# Side-chain swaps in a minibinder for a plant methyltransferase dimerisation domain

The starting design is a 92-residue helical minibinder that lies across a largely helical, hydrophobic surface of its target, a plant methyltransferase dimerisation domain-containing protein from Pentapetalae. All structures here are models, so every effect on binding is a prediction rather than a measurement.

Target sequence: MERIELDEARLQGQAEIWRYMFSFADSMALKSAVKLRIADIIYSYGGAATLSQIASCINDGLTSPDITTLARIMRLLVRRKIFTIHHPSDRRDSLYNLTHSSRWLLHDSEQSLAPMVLMENHPWQMAPWHYFSQCVKEGGDAFKKAHGCEIWDLASRNPDFNKLFNDGLACTSKVVTSVILSGYKQGFNSIGSKLTTLICGYVLTIFDLPYVISMAPAYNRVSHISGDMFHAIPNADAIIMKVFA

Starting design: MSRYVLQSSLGKSSMSDEEAKATLEAAMAALKQIKDKEMKKIFAHETLIILFYEQGGKVDFDLDEFIEKSGMTREDADEVLASFEMYASHYM

Folding the sequences together gives this model.
């Protein structure tokens, strides 16, 4: 019994190392699906599409994509429950379906996670990770070791990096802000009016006003002071009109 | 007693100290209403990311207060901080 338990612990320890060793495969498959706009393509078919339907949209029909490689990516993501697969009984091709998870990958969604998936898994953003052991030995920051410059230098010289990074940051900001707005909508009222004013100003820089209005029950306290948030003028109609006007 | 401070030279700050404190207070209150531990950890992590970027690489708050007001366990908060610090290390 004790020897069996020790052997199981050793094997479990090895299995854990294998899991971390290859954890990147899931994120790389996810990034590939986002770059190929697979969730958006499936959405355009009403939420379900065959592999050939997905393939036909990837290159705008200009060239035939590699169906075998696409199938490998989809198989892994189905295994991870990012998509589901349905096999119709009538000999039609299998249908790949959106899930609650893959809906977060829709590029046109206001709260899409696609920009963050693309940013965090991009070679430019991943390159510093390779230098952390060297940073232990030598000091210095990993970004500078990887790129030879600081992040804003890279952004100023590389428009593609600048867009990638800012799109990812905006995505993260929207995620955090939507959680905060959801908390206000559910009626946590312990936050003082000054803090509410500051949050309202931040929310309106992140989201357009129709979205903020859709959270109206939680937002009324915030909108009363958003147009003049450092002066605390609680007039809901006037504040909303001032922000719109 | 457990003051958490992280500072790097990331650059442009677009959020005042007062705005950062307000954002953190609102985030803690929102986190307290989330029952799912994994979602709590994700949103706590993303809140720290936002504060880090918007304050030019600065994160400064009372950890004991954060744990109390967010309803996170100390263990989950420590896990979030460990992950956040690895991410922030890109720019330190």
């Amino acid at each position: 019994m004790e020897r069996i338990e020790l052997d199981e612990a050793r094997l479990q320890g090895q299995a854990e190392i294998w899991r971390y060793m290859f954890s990147f495969a899931d994120s790389m498959a996810l990034k590939s699906a986002v770059k190929l706009r697979i969730a958006d393509i499936i959405y355009s078919y009403g939420g379900a599409a065959t592999l050939s339907q997905i393939a036909s949209c990837i290159n705008d029909g200009l060239t035939s994509p590699d169906i075998t490689t696409l199938a490998r990516i989809m198989r892994l993501l189905v295994r991870r429950k990012i998509f589901t697969i349905h096999h119709p009984s009538d000999r039609r091709d299998s249908l790949y379906n959106l899930t609650h998870s893959s809906r977060w990958l829709l590029h046109d969604s206001e709260q899409s996670l696609a920009p963050m998936v693309l940013m965090e898994n991009h070679p430019w953003q991943m390159a510093p990770w390779h230098y952390f052991s060297q940073c232990v030995k030598e000091g210095g920051d990993a970004f500078k070791k990887a790129h030879g410059c600081e992040i804003w230098d890279l952004a100023s010289r590389n428009p593609d990096f600048n867009k990638l990074f800012n799109d990812g940051l905006a995505c993260t900001s929207k995620v955090v802000t939507s959680v905060i707005l959801s908390g206000y909508k559910q009626g946590f009222n312990s936050i003082g009016s000054k803090l509410t004013t500051l949050i309202c100003g931040y929310v309106l820089t992140i989201f357009d006003l129709p979205y903020v209005i859709s959270m109206a029950p939680a937002y009324n306290r915030v909108s009363h002071i958003s147009g003049d948030m450092f002066h605390a003028i609680p007039n809901a109609d006037a504040i909303i009109m001032k922000v719109f006007a | 007693m457990s003051r958490y401070v992280l500072q790097s030279s990331l650059g442009k700050s677009s959020m005042s100290d007062e705005e950062a404190k307000a954002t953190l207070e609102a985030a803690m209150a929102a986190l307290k209403q989330i029952k799912d531990k994994e979602m709590k950890k994700i949103f706590a992590h993303e809140t720290l990311i936002i504060l880090f970027y918007e304050q030019g690489g600065k994160v400064d708050f009372d950890l004991d207060e954060f744990i109390e007001k967010s309803g996170m366990t100390r263990e989950d908060a420590d896990e979030v901080l460990a992950s956040f610090e690895m991410y922030a290390s890109h720019y330190m």

Binder helix 1 rests against target Val179, Ile180, Phe188 and Ile199. Helix 2 follows the target from Phe165 to Val179, presenting binder Phe43, Glu46, Ile50 and Tyr53. Helix 4 meets an aromatic patch formed by target Trp129, Phe132 and Phe143, with hydrogen bonds to nearby Glu120 and Gln125.

## H90R

The H90R swap in helix 4 raises predicted affinity. Histidine lies against target Pro128, Trp129 and Phe132, hydrogen bonds to Trp129, and pairs its backbone with that of Phe143. Arginine keeps the packing and the backbone pairing. It gives up the bond to Trp129 but forms a salt bridge with target Glu120 and a hydrogen bond to the Gln125 backbone.

Its length probably lets it cover the aromatic patch while delivering a positive charge to the acid beyond. This mutant becomes the working design.

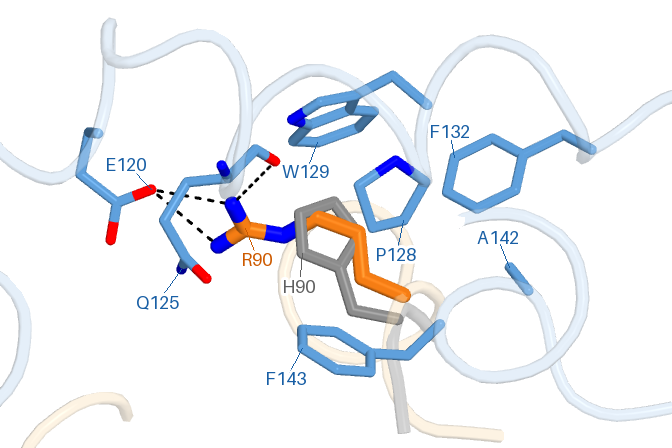
H90R, with the old side chain in gray, the new one in orange, and target residues including Glu120, Gln125, Trp129 and Phe132 in blue. Here and below, any dashes link polar atoms that lie close in one sampled model; some don't hold up in repeat predictions, and the text doesn't count them.

## M92R

Predicted affinity is about the same with M92R. At the binder's C terminus, methionine only grazes target Gly140, Asp141 and Ala142, and arginine likewise skims Gly140 and Asp141. No salt bridge appears despite the nearby acid, perhaps because a chain end is too loosely held. Met92 stays.

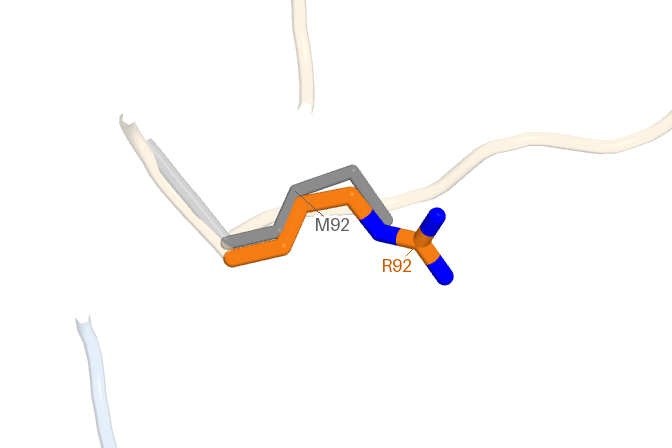
M92R, with no target residue near enough to be shown.

## E54V

E54V, in helix 2, leaves predicted affinity essentially unchanged. Glutamate brushes target Leu169, Ser173 and Tyr202, whereas valine packs against Tyr202 and hydrogen bonds to it through the backbone. Binder Ser14 and Ala30 also gain packing, but Ala22 and Ala26 lose theirs with target Leu198 and Ile199. Gains and losses may cancel, and the swap is dropped.

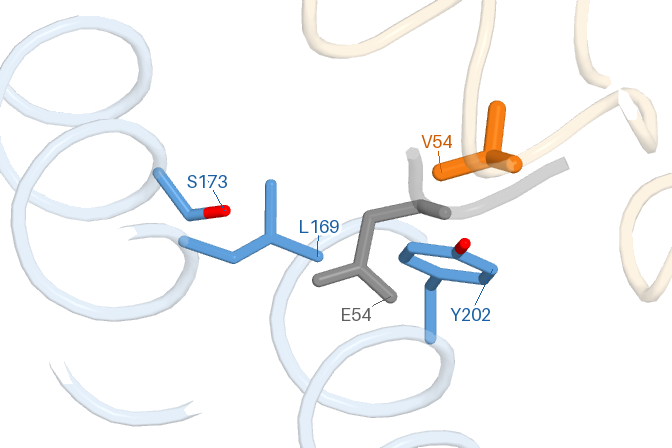
E54V beside target Leu169, Ser173 and Tyr202.

## A22V

With A22V in helix 1, predicted affinity holds level. Alanine touches target Leu198, while the bulkier valine meets Tyr202. Binder Glu19 takes over from Met15 against that tyrosine, and binder Ala30 reaches target Val179. The packing seems rearranged more than improved, and the working design keeps Ala22.

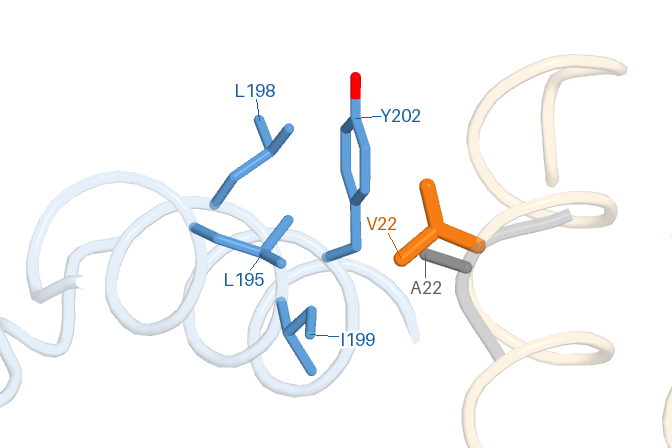
A22V among target Leu195, Leu198, Ile199 and Tyr202.

## T23F

The T23F mutant has higher predicted affinity. From helix 1, threonine makes only glancing contact with target Ile180 and Tyr202. Phenylalanine settles against both and extends to Val176. A nonpolar side chain plausibly suits this greasy surface better than one whose hydroxyl prefers water. Phe23 joins Arg90 in the working design.

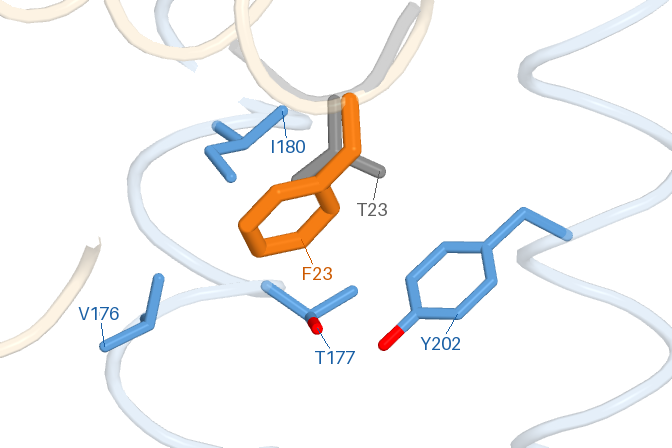
T23F facing target Val176, Thr177, Ile180 and Tyr202.

## E46K and Y53I

Together, E46K and Y53I in helix 2 lower predicted affinity. Binder Glu46 lightly touches target Val175 and Val176, and lysine rests on Thr172 instead. Binder Tyr53 spans target Phe165 and Leu169, but the shorter isoleucine retains only Leu169. Lost aromatic packing is a reasonable explanation, although the charge reversal at position 46 could also contribute. Neither swap is kept.

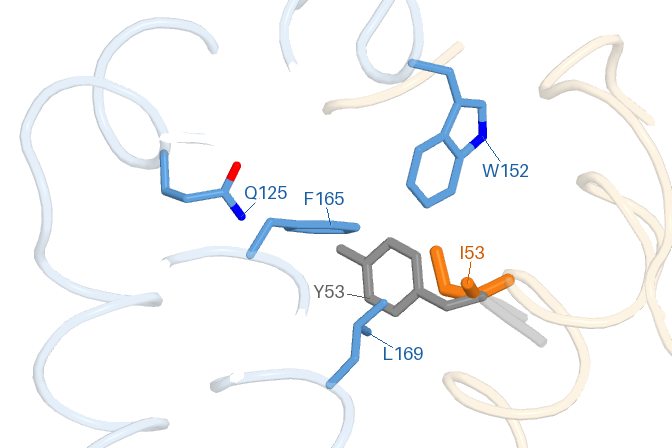
Y53I near target Gln125, Trp152, Phe165 and Leu169.

## Y53R

Predicted affinity is much lower with Y53R. Like tyrosine, arginine lies against target Phe165 and Leu169, and it adds a salt bridge to Glu120. However, binder Tyr87 loses both its hydrogen bond and its packing with that glutamate.

The new charge probably competes for an acid already served by helix 4, and may be costly to bury among nonpolar groups. A salt bridge has to be weighed against what it displaces. Tyr53 remains.

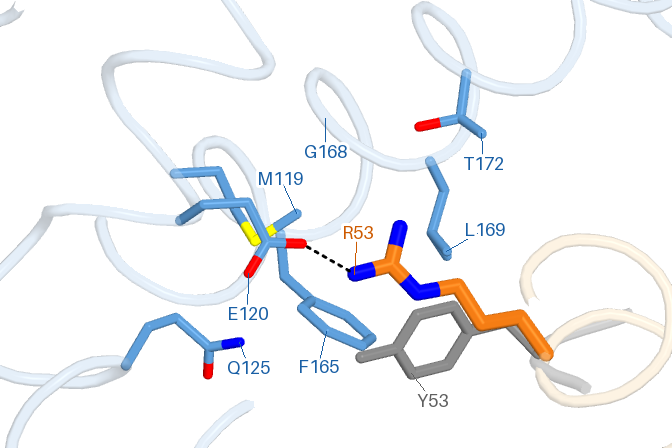
Y53R with target residues including Glu120, Phe165 and Leu169.

## M39Y

M39Y, in helix 2, gives higher predicted affinity. Methionine has no consistent contact with the target, and tyrosine only just reaches target Val179. Elsewhere, binder Ala26 comes to rest on target Ile180. The ring might help seat the helices, but these small changes do not fully explain the gain. Tyr39 is carried forward.

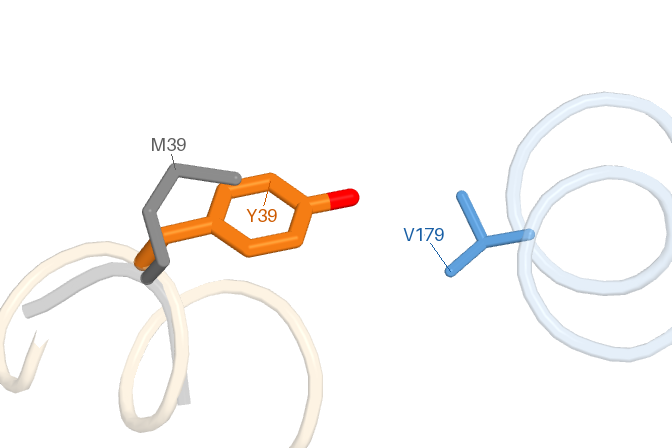
M39Y next to target Val179.

## T47M

T47M makes no appreciable difference to predicted affinity. Threonine and methionine alike merely skim target Val176 from helix 2, so the longer side chain finds no extra surface. Binder Lys12 picks up packing against target Trp152, to no evident benefit. The working design retains Thr47.

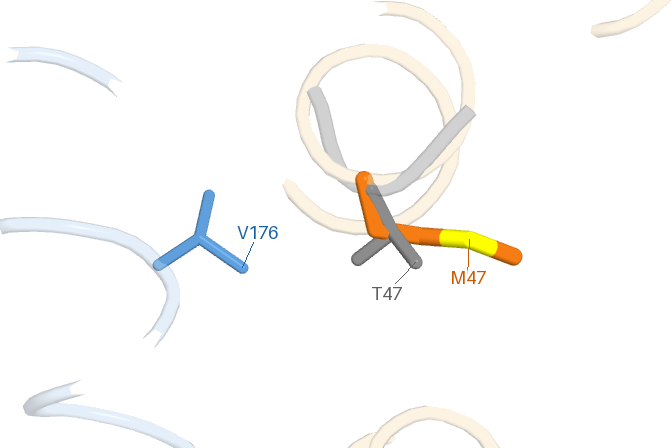
T47M next to target Val176.

## R90D

The R90D swap sends predicted affinity sharply lower. Aspartate preserves the packing against target Pro128 and Phe132 and the backbone bond with Phe143. It loses arginine's salt bridge to Glu120, its hydrogen bond to the Gln125 backbone and its contact with Trp129. The side chain appears too short for these target partners, and Glu120 may repel its negative charge. Arg90 stays.

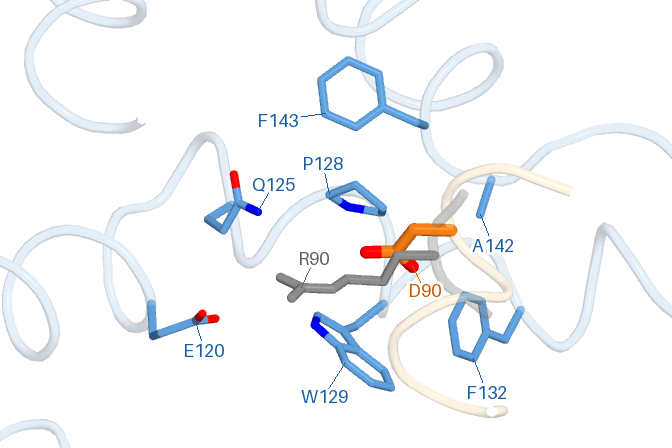
R90D among target residues including Glu120, Pro128, Trp129 and Phe132.

## F23V

The F23V mutant roughly matches the working design in predicted affinity. Valine keeps phenylalanine's contact with target Tyr202 but not those with Val176 and Ile180. Binder Phe43 also parts from target Ile180, and binder Ile50 from target Val176.

These losses would suggest a penalty, yet none shows. Since valine is close to threonine in shape, the earlier gain may owe more to nonpolar character than to size. Phe23 is retained.

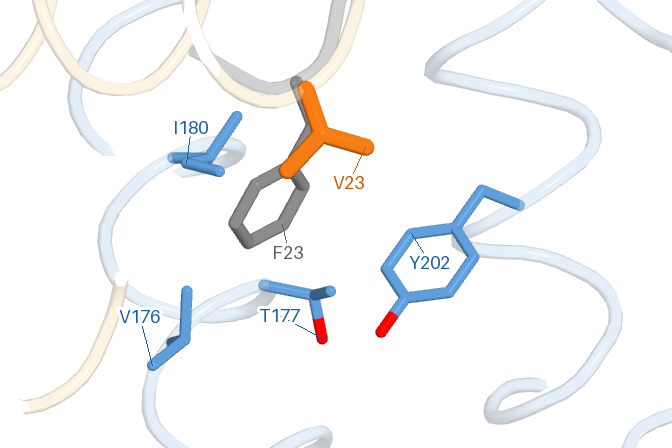
F23V facing target Val176, Thr177, Ile180 and Tyr202.

## F23L

F23L also leaves predicted affinity about where it is. Phenylalanine's close packing gives way to light contact with target Thr177, Ile180 and Tyr202, and binder Ile50 loses target Val176. The contacts again do not account for the tolerance, but the result fits a position that accepts several hydrophobic shapes. The working design is unchanged.

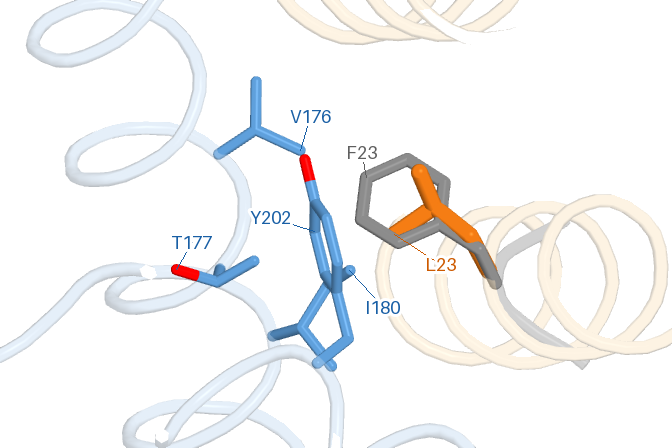
F23L beside target Val176, Thr177, Ile180 and Tyr202.

## F43I and E46L

Predicted affinity rises when F43I and E46L are combined in helix 2. Binder Phe43 covers target Val176, Val179 and Ile180, while isoleucine holds only Val179. Binder Glu46, which now sits against target Thr172, becomes a leucine that lies across Thr172, Val175 and Val176.

Replacing a carboxylate with hydrocarbon beside these valines could outweigh the reduced coverage at position 43. Neither swap is tested alone, however, so the credit belongs to the pair. Both enter the working design.

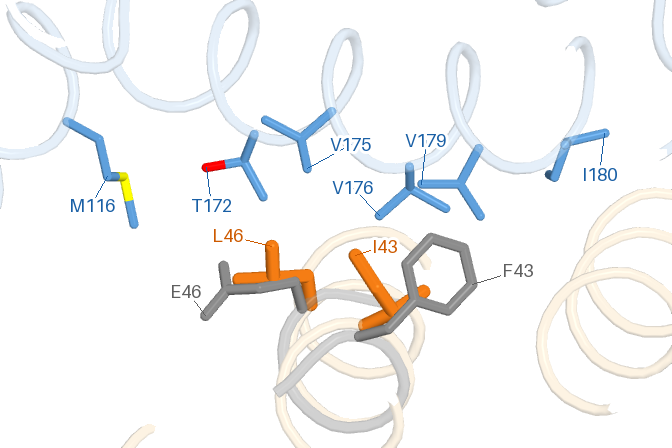
F43I and E46L along target residues including Thr172, Val175, Val176 and Val179.

## Y53F and Y87W

Pairing Y53F with Y87W yields about the same predicted affinity. Binder Phe53 keeps tyrosine's contacts with target Phe165 and Leu169 and adds Trp152. Binder Trp87, like Tyr87, both touches and hydrogen bonds to target Glu120. Each swap seems to conserve the useful feature: a ring at 53 and a hydrogen bond donor at 87. Both tyrosines stay.

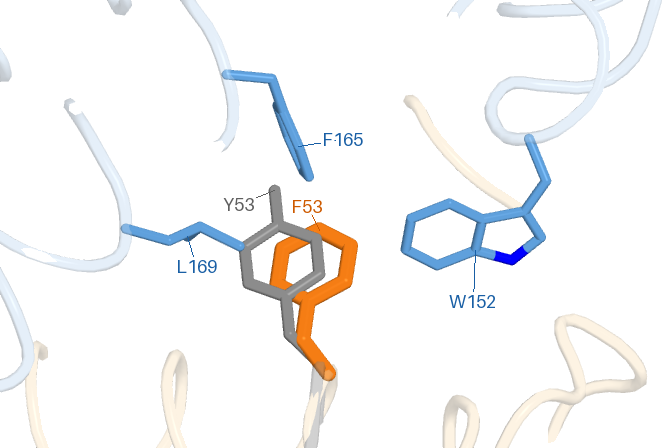
Y53F near target Trp152, Phe165 and Leu169.

## Q33E

Q33E, in helix 1, has little effect on predicted affinity. In the working design, glutamine only brushes target Gln186, and glutamate does the same. At this edge of the interface the added charge can probably remain in water. The swap is not adopted.

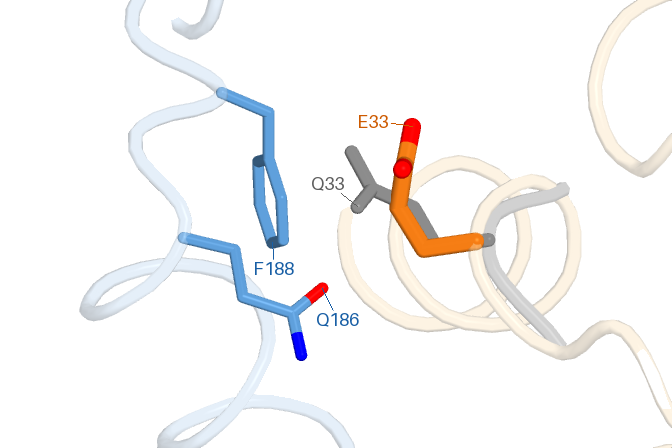
Q33E beside target Gln186 and Phe188.

## Y87R

Predicted affinity stays level with Y87R in helix 4. Tyrosine's hydrogen bond and packing with target Glu120 are replaced by a salt bridge to that residue and packing against Trp129. Binder Tyr39 gains contact with target Val179, while binder Ser89 loses target Phe132. One way of engaging the acid appears about as good as the other, and Tyr87 is kept.

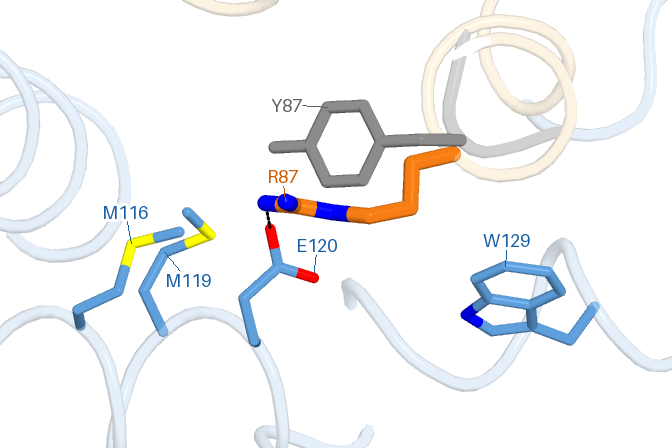
Y87R among target Met116, Met119, Glu120 and Trp129.

## The design with T23F, M39Y, F43I, E46L and H90R

The best design of the series carries these five swaps, and its predicted affinity is much higher than that of the starting design. Its interface is modelled with confidence.

Final design: MSRYVLQSSLGKSSMSDEEAKAFLEAAMAALKQIKDKEYKKIIAHLTLIILFYEQGGKVDFDLDEFIEKSGMTREDADEVLASFEMYASRYM

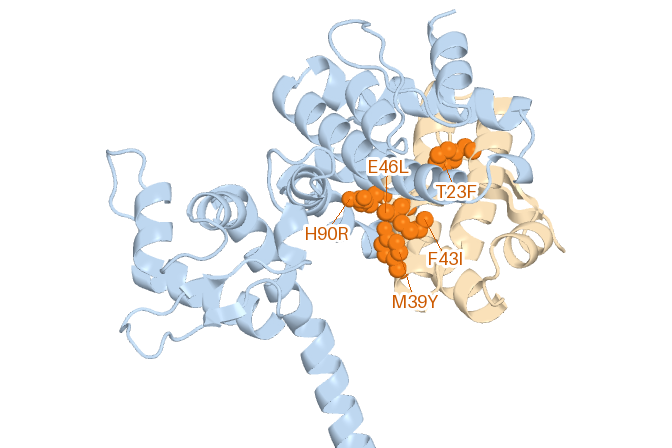
The whole final complex, with the target in pale blue, the binder in pale orange, and side chains that differ from the start as orange spheres.

## What this target wants from a binder

On helix 4, the predictions favor a long, positive side chain at position 90, where arginine lies over target Pro128, Trp129 and Phe132 and reaches Glu120. Binder position 87 engages the same acid about equally with tyrosine, arginine or, alongside Y53F, tryptophan. Binder Met86 and Tyr91 also cover the aromatic patch, though neither is varied here.

On helices 1 and 2, the models favor nonpolar side chains facing the target's hydrophobic surface. Phenylalanine, valine and leucine all serve at binder position 23, near target Tyr202. Binder Ile43 and Leu46 are favored as a pair and, with Ile50, cover the target helix from Thr172 to Val179. An aromatic ring suits position 53, against target Phe165 and Leu169, and tyrosine is preferred to methionine at 39 for reasons that remain unclear.

The predictions argue against aspartate at binder position 90, arginine at 53, and the combination of Lys46 with Ile53. The swaps tried at positions 22, 33, 47, 54 and 92 bring no clear predicted benefit, even where they add contacts.